# An antibody Fv against a VbhA family antitoxin

## The starting interface

The starting design was an antibody Fv modelled across two helices and the intervening loop of an antitoxin VbhA family protein from *Microbacterium invictum*. All structures and outcomes described here are computed predictions, untested by experiment.

Target sequence: MALVNWSGRRGVVVTITEQRAKQVEAAIHSAEIEGLTVTSATRADADSYVAGTIDSAELLDRVRSRYGLT

Starting design: VH: QVQLKESGPGLVAPSQSLSITCTVSGFSLTSAAINWVRQPPEKGLEWLGMISIRGITQYNSALKSRLSITKDNSKSQVFLKMNSLQTDDTARYYCAMSYGLRGFAYWGQGTLVTVSA VL: NIMMTQSPSSLAVSAGEKVTMSCKSSQSLVNKYIGKKYLAWYQQKPGQSPKLLIYWGSNRFSGVPDRFTGSGSGTDFTLTINSVQTEDLAVYYCHQLYDLPTFGGGTKLEIK

Here is the predicted structure of the unmutated complex.
């Protein structure tokens, strides 16, 4: 499978793993501005998402459940 | 000037509930999170829980079943309720403000709560 | 919960001396996605509320004298006071915000 960035362009290669890591970084930053700590359990879920073991829908479900969001 | 002030009952009987109000000024509860911390006499600091800018709560896992934190943004007040008090809950109770996770930048003077028959 | 261990529990020094105190955590306080060190230091003078000194491992809070320096990473953190002043008599606490926050047991600093 050819390596392409999430914009579909050749030349600058960003893996799916790297794209997901950046998404997690942004989400953690947003939670921290809120004053929330990102628990070890939430970081484990984020790691699973970055590794591709779960998708974004499953990550969001787990996070919403843990923080009491609907 | 950022200020926080705790108001509590002073003396509470064992098995009763504690209610403490934190009144803030100099900032909006829509711009900063509020944390609760207690300190038994001559002992260290224990984090109890927090309420975020958007009203999301997190609690000390050992105390979670006994704690409830709420707020009223329009009154600039945050409320701590703690159930089933025992004598080892005797402590000075503080509210503290944080901007993000920069630690707790501003603290109230604390209010002493004594649990005694 | 992340355990925070401070050492020594107390020490006494003369004014003008350099002081170092240690804070160790049961797991790394560095977030691999953000790179921040989720460690703060507080000063609590007798009869007073705690005051924030250092955040993110090494950043001095507004108004904190530059004789106070935070250093370290991972699980090992240090608070240093370059030239202790008589007003520095206090208990010093470290505090992690990597997970649900926990405090160290404190280091009591006395001035001879």
């Amino acid at each position: 499978m050819a390596l392409v960035n999430w914009s579909g362009r050749r030349g600058v290669v960003v893996t799916i793993t790297e794209q997901r890591a950046k998404q997690v970084e942004a989400a953690i930053h947003s939670a921290e501005i809120e004053g929330l700590t990102v628990t070890s359990a939430t970081r484990a879920d984020a790691d699973s998402y970055v590794a591709g073991t779960i998708d974004s829908a499953e990550l969001l479900d787990r996070v919403r459940s843990r923080y009491g969001l609907t | 000037q950022v200020q926080l002030k705790e108001s509590g009952p002073g003396l509470v009987a064992p098995s009763q509930s504690l209610s403490i109000t934190c009144t803030v000024s100099g900032f909006s509860l829509t711009s900063a999170a509020i944390n609760w911390v207690r300190q038994p006499p001559e002992k260290g600091l224990e984090w109890l829980g927090m309420i975020s800018i958007r009203g999301i709560t997190q609690y000390n896992s050992a105390l979670k079943s006994r704690l409830s934190i709420t707020k009223d943004n329009s009154k600039s007040q945050v409320f701590l309720k703690m159930n089933s008090l025992q004598t080892d809950d005797t402590a000075r109770y503080y509210c503290a403000m944080s901007y993000g996770l920069r630690g707790f930048a501003y603290w109230g003077q604390g209010t002493l709560v004594t649990v005694s028959a | 919960n992340i355990m925070m261990t401070q050492s020594p529990s107390s020490l006494a020094v003369s004014a003008g001396e350099k002081v170092t105190m240690s804070c160790k955590s049961s797991q790394s306080l560095v977030n691999k996605y953000i790179g921040k060190k989720y460690l703060a230091w507080y000063q609590q003078k007798p009869g007073q509320s705690p005051k924030l000194l250092i955040y993110w491992g090494s950043n001095r809070f507004s108004g904190v004298p530059d004789r106070f320096t935070g250093s370290g990473s991972g699980t090992d953190f240090t608070l240093t006071i370059n030239s202790v002043q008589t007003e520095d008599l206090a208990v010093y606490y470290c505090h992690q915000l990597y997970d649900l926050p926990t405090f160290g047991g404190g280091t009591k600093l006395e001035i001879k």

Numbering is sequential along each chain, not by an antibody scheme. Binder residues are marked VH or VL; all others belong to the target.

VH addressed the target loop. Its CDR-H2 surrounded Glu34 and Leu36 and hydrogen-bonded to Thr37, while VH Leu101 in CDR-H3 lay across Glu32 and Gly35 through Thr37. VL covered the flanking helices: CDR-L1 met the acidic Glu32 and Asp47 and a nonpolar patch around Ile28, and CDR-L3 followed the target from Thr37 to Arg43. Each mutant was made from, and compared with, the best design at that point, termed the parent.

## CDR-H2 and the target loop

The VH Ser52→Arg/VL Leu97→Ser mutant was predicted to bind far more loosely than the parent. VH Ser52 had hydrogen-bonded to Glu34 and rested against Leu36, whereas VL Leu97 only grazed Thr37. The mutant could not be placed reliably. Arginine might complement Glu34 in charge yet be too long for the space, although neither edit was tested alone.

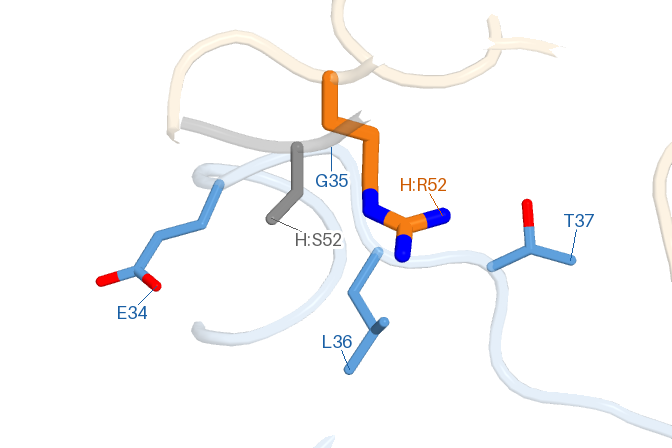
VH Ser52→Arg beside target Glu34 and Leu36, with the old side chain gray, the new one orange and target residues blue. Dashes in these pictures mark polar contacts in a single prediction; some don't hold up in repeat predictions, and the text doesn't count them.

After VH Gln58→Ile/VL Asn31→Thr, the binder was expected to hold the target less tightly than the parent did. VH Gln58 had touched Leu36 and hydrogen-bonded to both the backbone and side chain of Thr37; VL Asn31 had only brushed Ile28 and Arg43. An isoleucine side chain cannot make those bonds, but without a dependable structure the cause remained open.

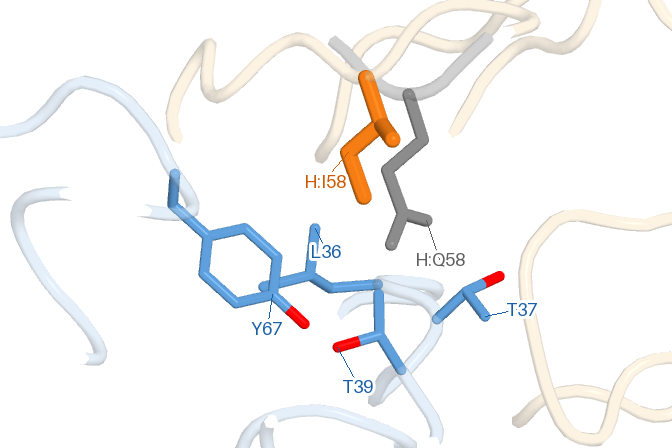
VH Gln58→Ile with target Leu36, Thr37 and Tyr67.

In the VH Gln58→Leu/VL Ile34→Thr mutant, predicted recognition of the target was about unchanged, and the parent was retained. VH Leu58 exchanged the hydrogen bonds for packing against Thr37 and Tyr67, while several neighbouring VH contacts disappeared. VL Thr34 kept Glu25 but released Ile28. The bonds to Thr37 thus seemed dispensable here, perhaps because gains offset losses.

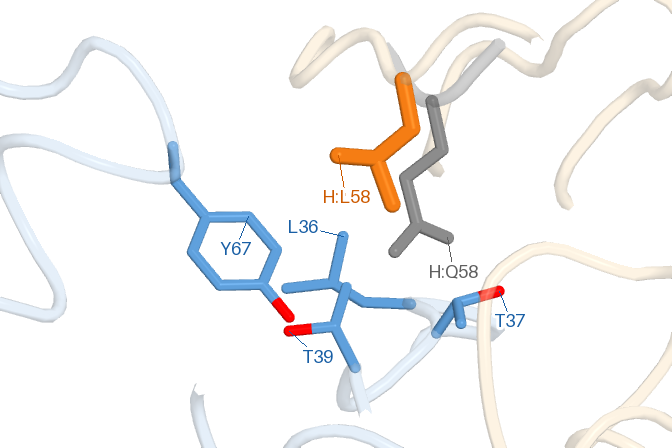
VH Gln58→Leu with target Thr37 and Tyr67.

## Around Glu32 and the helical face

For VL Tyr38→Asn, the prediction was essentially no effect on binding, and the edit was not kept. This CDR-L1 tyrosine had lain against Glu32 and hydrogen-bonded to it, whereas the shorter asparagine scarcely reached it. VL Asn31 formed a new hydrogen bond to Glu32, which may have compensated.

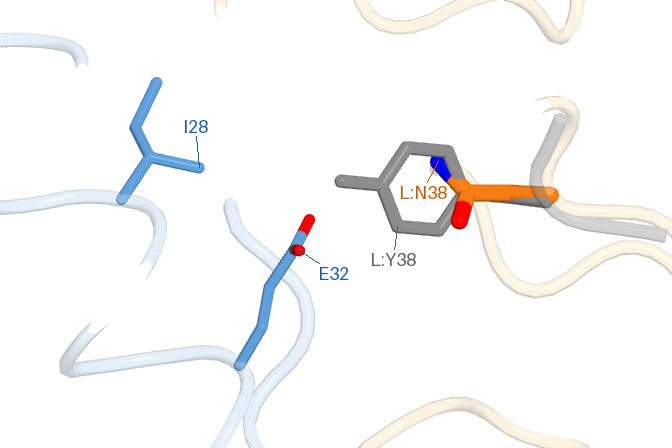
VL Tyr38→Asn with target Ile28 and Glu32.

Overall, the VH Ile53→His/VH Leu101→Tyr mutant was computed to bind far more weakly. VH Ile53 had held Glu34 through backbone hydrogen bonds and packing, and VH Leu101 had fitted against the turn around Gly35. No trustworthy complex emerged. Rigid rings may have been difficult to accommodate so close to the target backbone.

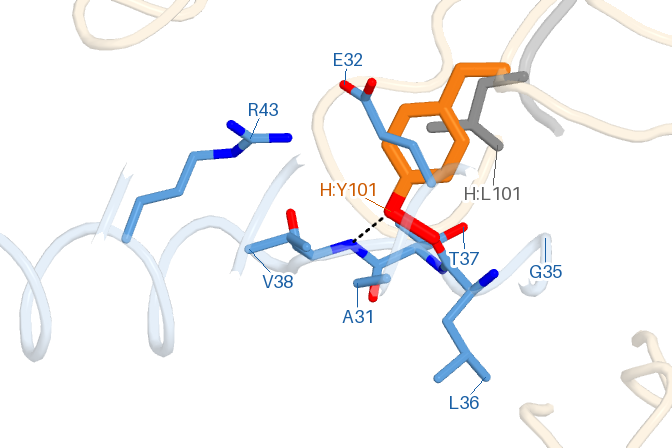
VH Leu101→Tyr with target Glu32, Gly35, Leu36 and Thr37.

In the model, VL Tyr33→Val/VL Ile34→Pro appeared to leave binding neither better nor worse, so the parent stood. VL Tyr33 had covered Ala21, Val24, Ile28 and Val50 and hydrogen-bonded to Asp47. Valine touched only Glu25, which the proline hardly reached. The contacts did not explain why so extensive a loss was tolerated.

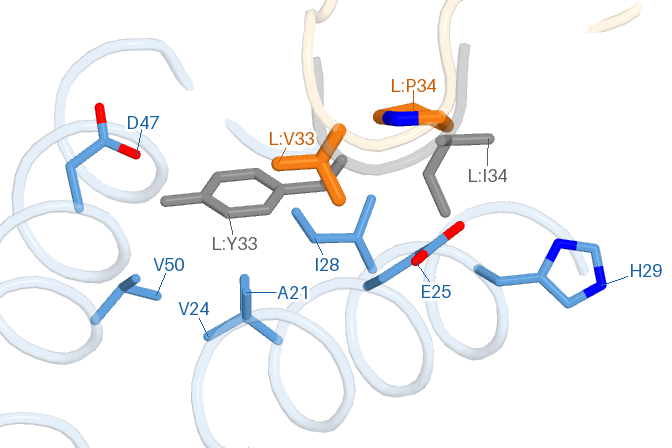
VL Tyr33→Val/VL Ile34→Pro with target Val24, Glu25, Ile28 and Asp47.

The VH Ala33→His/VL Tyr33→Lys mutant was predicted to be a much looser binder than the parent, and its placement was uncertain. VH Ala33, in CDR-H1, had sat just within reach of Glu34 and Gly35, where histidine could crowd the loop. Lysine, though able in principle to pair with Asp47, would bring charge to a largely nonpolar patch. Either edit could have been responsible.

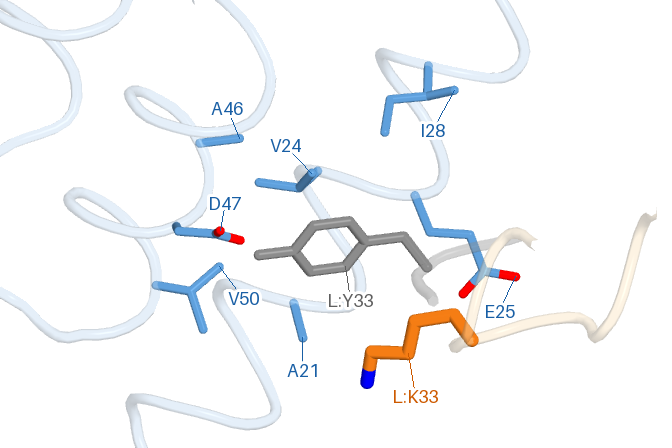
VL Tyr33→Lys, superimposed on the parent's pose, with target Val24, Ile28, Asp47 and Val50.

## From Gly35 to Arg43

After VH Met50→Tyr/VL Asn31→Val, the modelled hold on the target was far weaker than the parent's. VH Met50, in CDR-H2, had nestled against Gly35 and Leu36, while VL Asn31 was peripheral. With no reliable arrangement to inspect, one possible explanation was that tyrosine could not follow the loop as flexible methionine did.

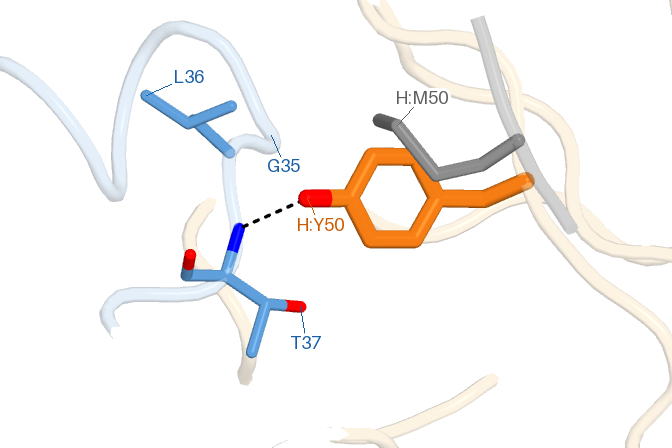
VH Met50→Tyr with target Gly35, Leu36 and Thr37.

In the VL Tyr98→Ile mutant, recognition was predicted to be better, and it became the parent. Both residues at this CDR-L3 position leaned on Arg43 and hydrogen-bonded to it through their own backbone, an interaction that needs no aromatic ring. The salt bridge from VL Lys36 to Glu32 was lost, so the contacts offered no clear reason for the gain.

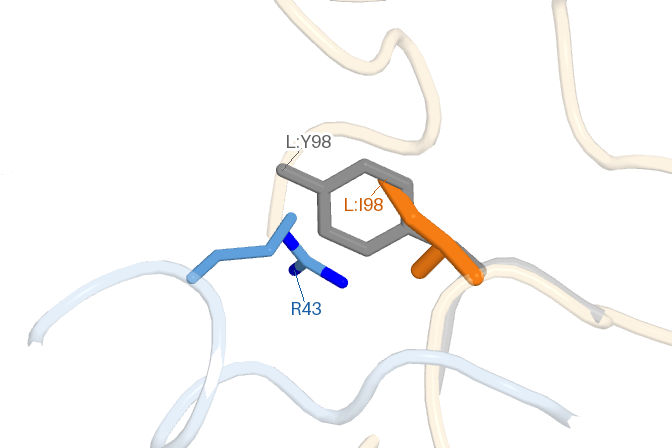
VL Tyr98→Ile with target Arg43.

## CDR-L1 beside Ile28 and Glu32

For VL Ile34→Thr, the prediction was enhanced binding, and the edit was carried forward. In this parent the isoleucine touched Ile28 and His29; threonine retained only Ile28. VL Lys36 regained Glu32, VL Tyr33 reached Glu25, and VH Ile53 gained a backbone hydrogen bond to Glu34. A smaller, more polar residue may have let the loop settle. Its earlier neutral result had come with VH Gln58→Leu and a different parent.

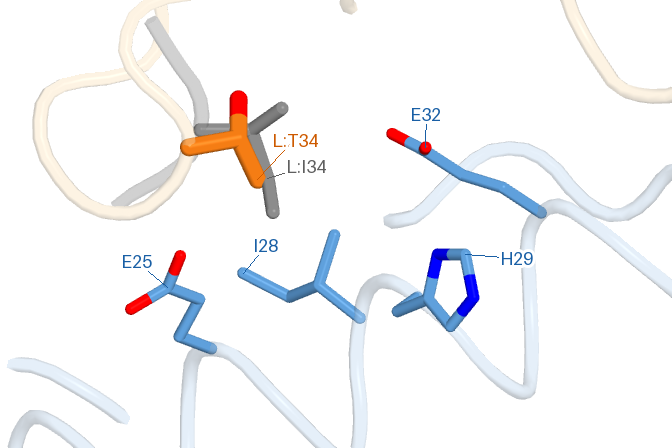
VL Ile34→Thr with target Glu25, Ile28 and His29.

The VL Tyr38→Trp mutant bound far more weakly by prediction. Tryptophan still lay against Glu32 but lost the hydrogen bond. Since asparagine had been tolerated in an earlier parent, the likelier problem was added bulk, or the absence of a substitute bond from a neighbour.

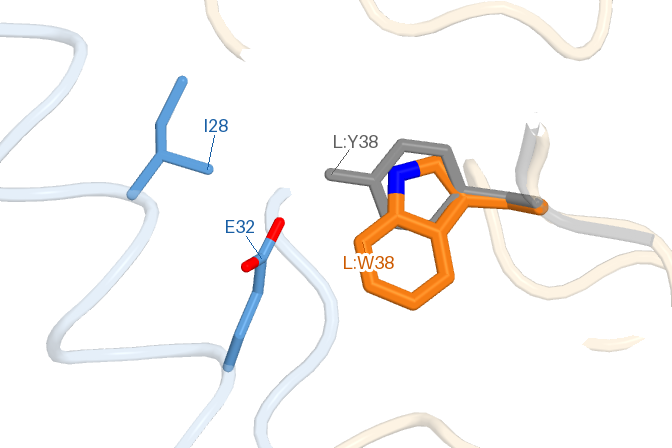
VL Tyr38→Trp with target Ile28 and Glu32.

## CDR-H3 near Gly35

In the model, VH Ser98→Thr/VH Ala105→Gln appeared to improve binding, and both edits entered the parent. Neither original residue had made a persistent target contact. VH Thr98 now lightly touched Gly35, VH Gln105 still had no steady partner, and the backbone of VL Asp99 gained a hydrogen bond to Thr37. An indirect effect on loop shape was plausible, but could not be assigned to either edit.

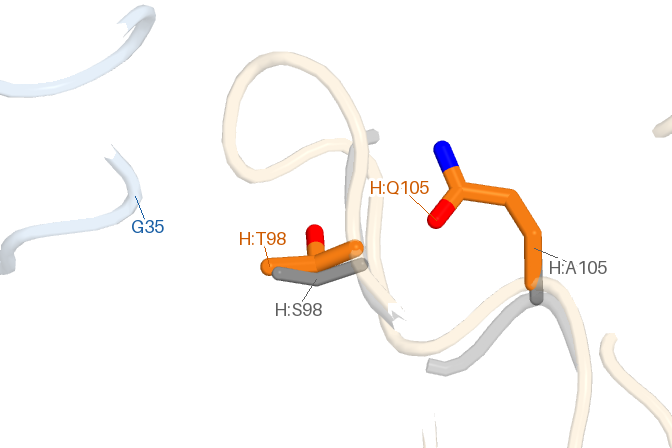
VH Ser98→Thr/VH Ala105→Gln with target Gly35.

## The Asp47 region and the central loop

The VL Tyr33→Leu/VL Pro101→Ser mutant was expected to bind far more loosely than the parent. Leucine only skimmed Ala21 and Glu25, giving up the tyrosine's broad packing and its bond to Asp47, and serine lost the proline's contact with Thr37. The salt bridge from VL Lys32 to Asp47 and the bond from VL Ile98 to Arg43 also vanished, suggesting that both VL loops had loosened.

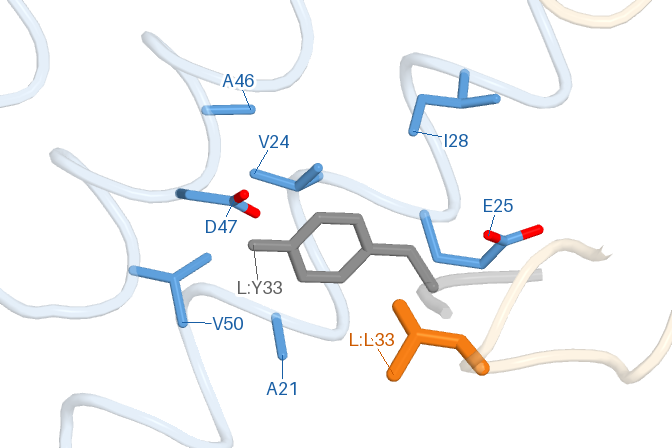
VL Tyr33→Leu with target Ala21, Glu25, Ile28 and Asp47.

After VL Lys32→Glu/VL Ile98→Glu, the computed grip on the target was much weaker. VL Glu98 formed a salt bridge with Arg43 in place of the backbone hydrogen bond, but VL Glu32 set a negative charge beside target Asp47, the lysine's former partner. VL Asp99 also lost its bond to Thr37. Repulsion and lost bonds probably outweighed the new pairing.

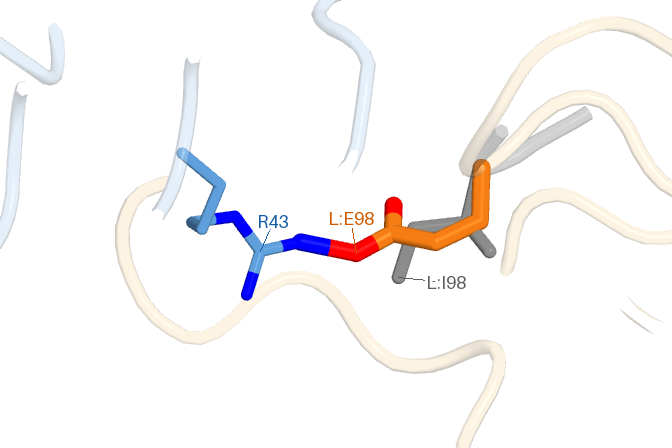
VL Ile98→Glu with target Arg43.

In the VH Ile53→Tyr/VL Tyr33→Glu mutant, predicted recognition was far poorer, and the binding mode was unresolved. In the parent's geometry, glutamate would replace the ring covering the nonpolar patch and face the acidic Glu25 and Asp47. The larger VH residue might also have disturbed the backbone bonds to Glu34.

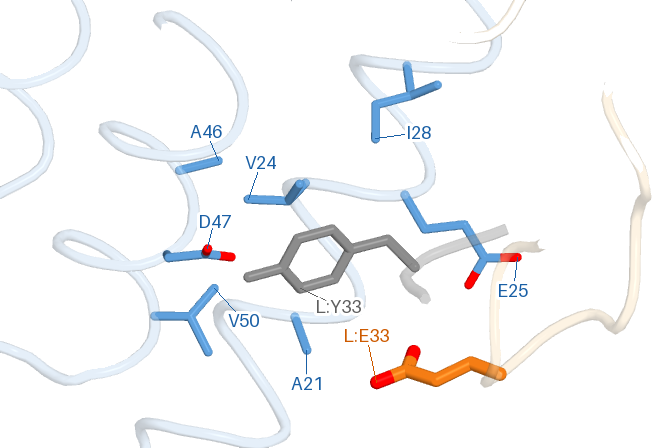
VL Tyr33→Glu, superimposed on the parent's pose, with target Glu25, Ile28 and Asp47.

For VH Met50→Phe, the prediction was sharply reduced binding. Phenylalanine kept methionine's contacts with Gly35 and Leu36, but Thr37 lost hydrogen bonds from VH Gln58 and VL Asp99 and its contact with VH Leu101. A rigid ring here apparently shifted the target loop, a reading consistent with the earlier tyrosine mutant.

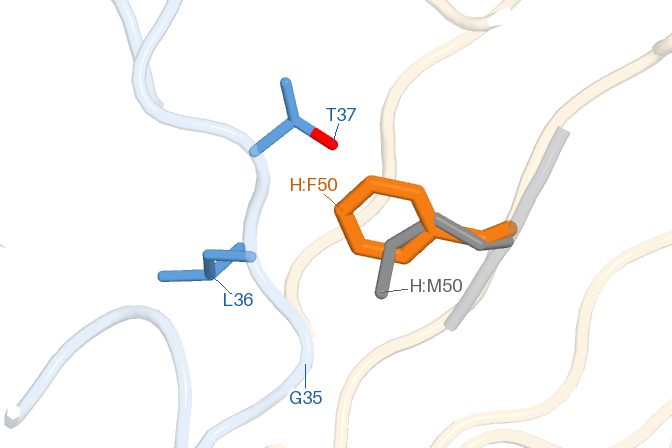
VH Met50→Phe with target Gly35, Leu36 and Thr37.

On balance, the VL Tyr33→Ala mutant was computed to bind much more weakly. Alanine touched only Glu25, leaving the nonpolar patch uncovered, and Asp47 lost both the tyrosine's hydrogen bond and its salt bridge with VL Lys32. New contacts, including a bond from VL Asn31 to Glu25, did not make up the difference. This isolated edit suggested that the tyrosine anchored CDR-L1 in this parent; the earlier tolerance of valine may have depended on the adjacent proline.

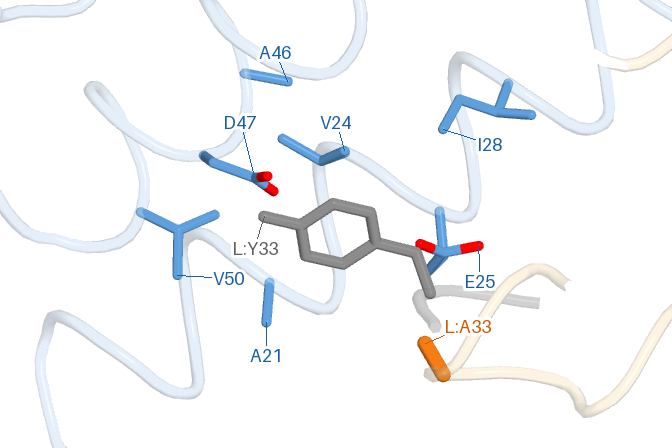
VL Tyr33→Ala with target Glu25, Ile28, Asp47 and Val50.

In the model, VL Tyr33→Trp/VL Asp99→Thr appeared to make binding far worse, and no well-defined complex resulted. Tryptophan is aromatic but larger than tyrosine and lacks the hydroxyl that suited Asp47. VL Asp99 had touched Thr39 and hydrogen-bonded to Thr37 and Ser40, an arrangement that branched, neutral threonine might disrupt. The two effects could not be separated.

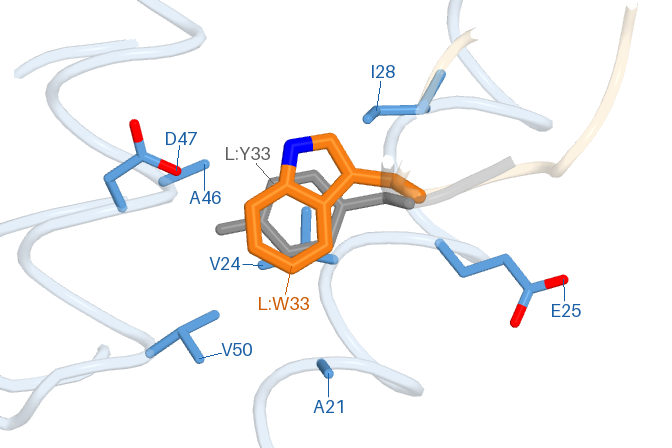
VL Tyr33→Trp with target Val24, Ile28, Asp47 and Val50.

## The interface as a whole

The best design combined VH Ser98→Thr/VH Ala105→Gln with VL Ile34→Thr/VL Tyr98→Ile. It was predicted to bind far better than the starting design, and its interface was modelled with confidence.

Final design: VH: QVQLKESGPGLVAPSQSLSITCTVSGFSLTSAAINWVRQPPEKGLEWLGMISIRGITQYNSALKSRLSITKDNSKSQVFLKMNSLQTDDTARYYCAMTYGLRGFQYWGQGTLVTVSA VL: NIMMTQSPSSLAVSAGEKVTMSCKSSQSLVNKYTGKKYLAWYQQKPGQSPKLLIYWGSNRFSGVPDRFTGSGSGTDFTLTINSVQTEDLAVYYCHQLIDLPTFGGGTKLEIK

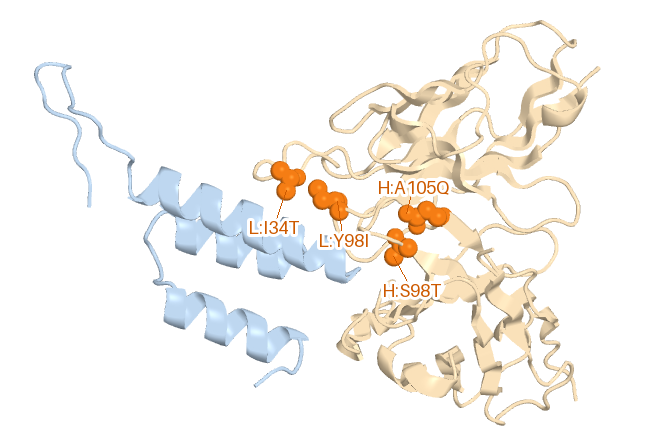
The final complex, with the target pale blue, the binder pale orange and side chains differing from the start as orange spheres.

The predictions favored a close fit around the target loop from Glu34 to Thr37: flexible VH Met50, small polar VH Ser52, and aliphatic VH Ile53, VH Ile56 and VH Leu101. VH Arg54 paired with Glu34, while VH Gln58 and VL Asp99 supplied hydrogen bonds to Thr37, although leucine could replace that glutamine in one double mutant. On the helices, the favored design kept VL Tyr33 to span the nonpolar patch and reach Asp47, VL Lys32 and VL Lys36 opposite Asp47 and Glu32, and VL Tyr38 as a hydrogen-bond donor to Glu32. Many of these preferences rested on paired edits or contacts alone.

Predicted gains came from the margins of this core, with smaller residues at VL positions 34 and 98 and the paired CDR-H3 edits. The models argued against aromatic rings at VH position 50, tryptophan at VL position 38 and alanine at VL position 33. Less directly, they also disfavored added bulk against the target loop and acidic side chains facing Asp47.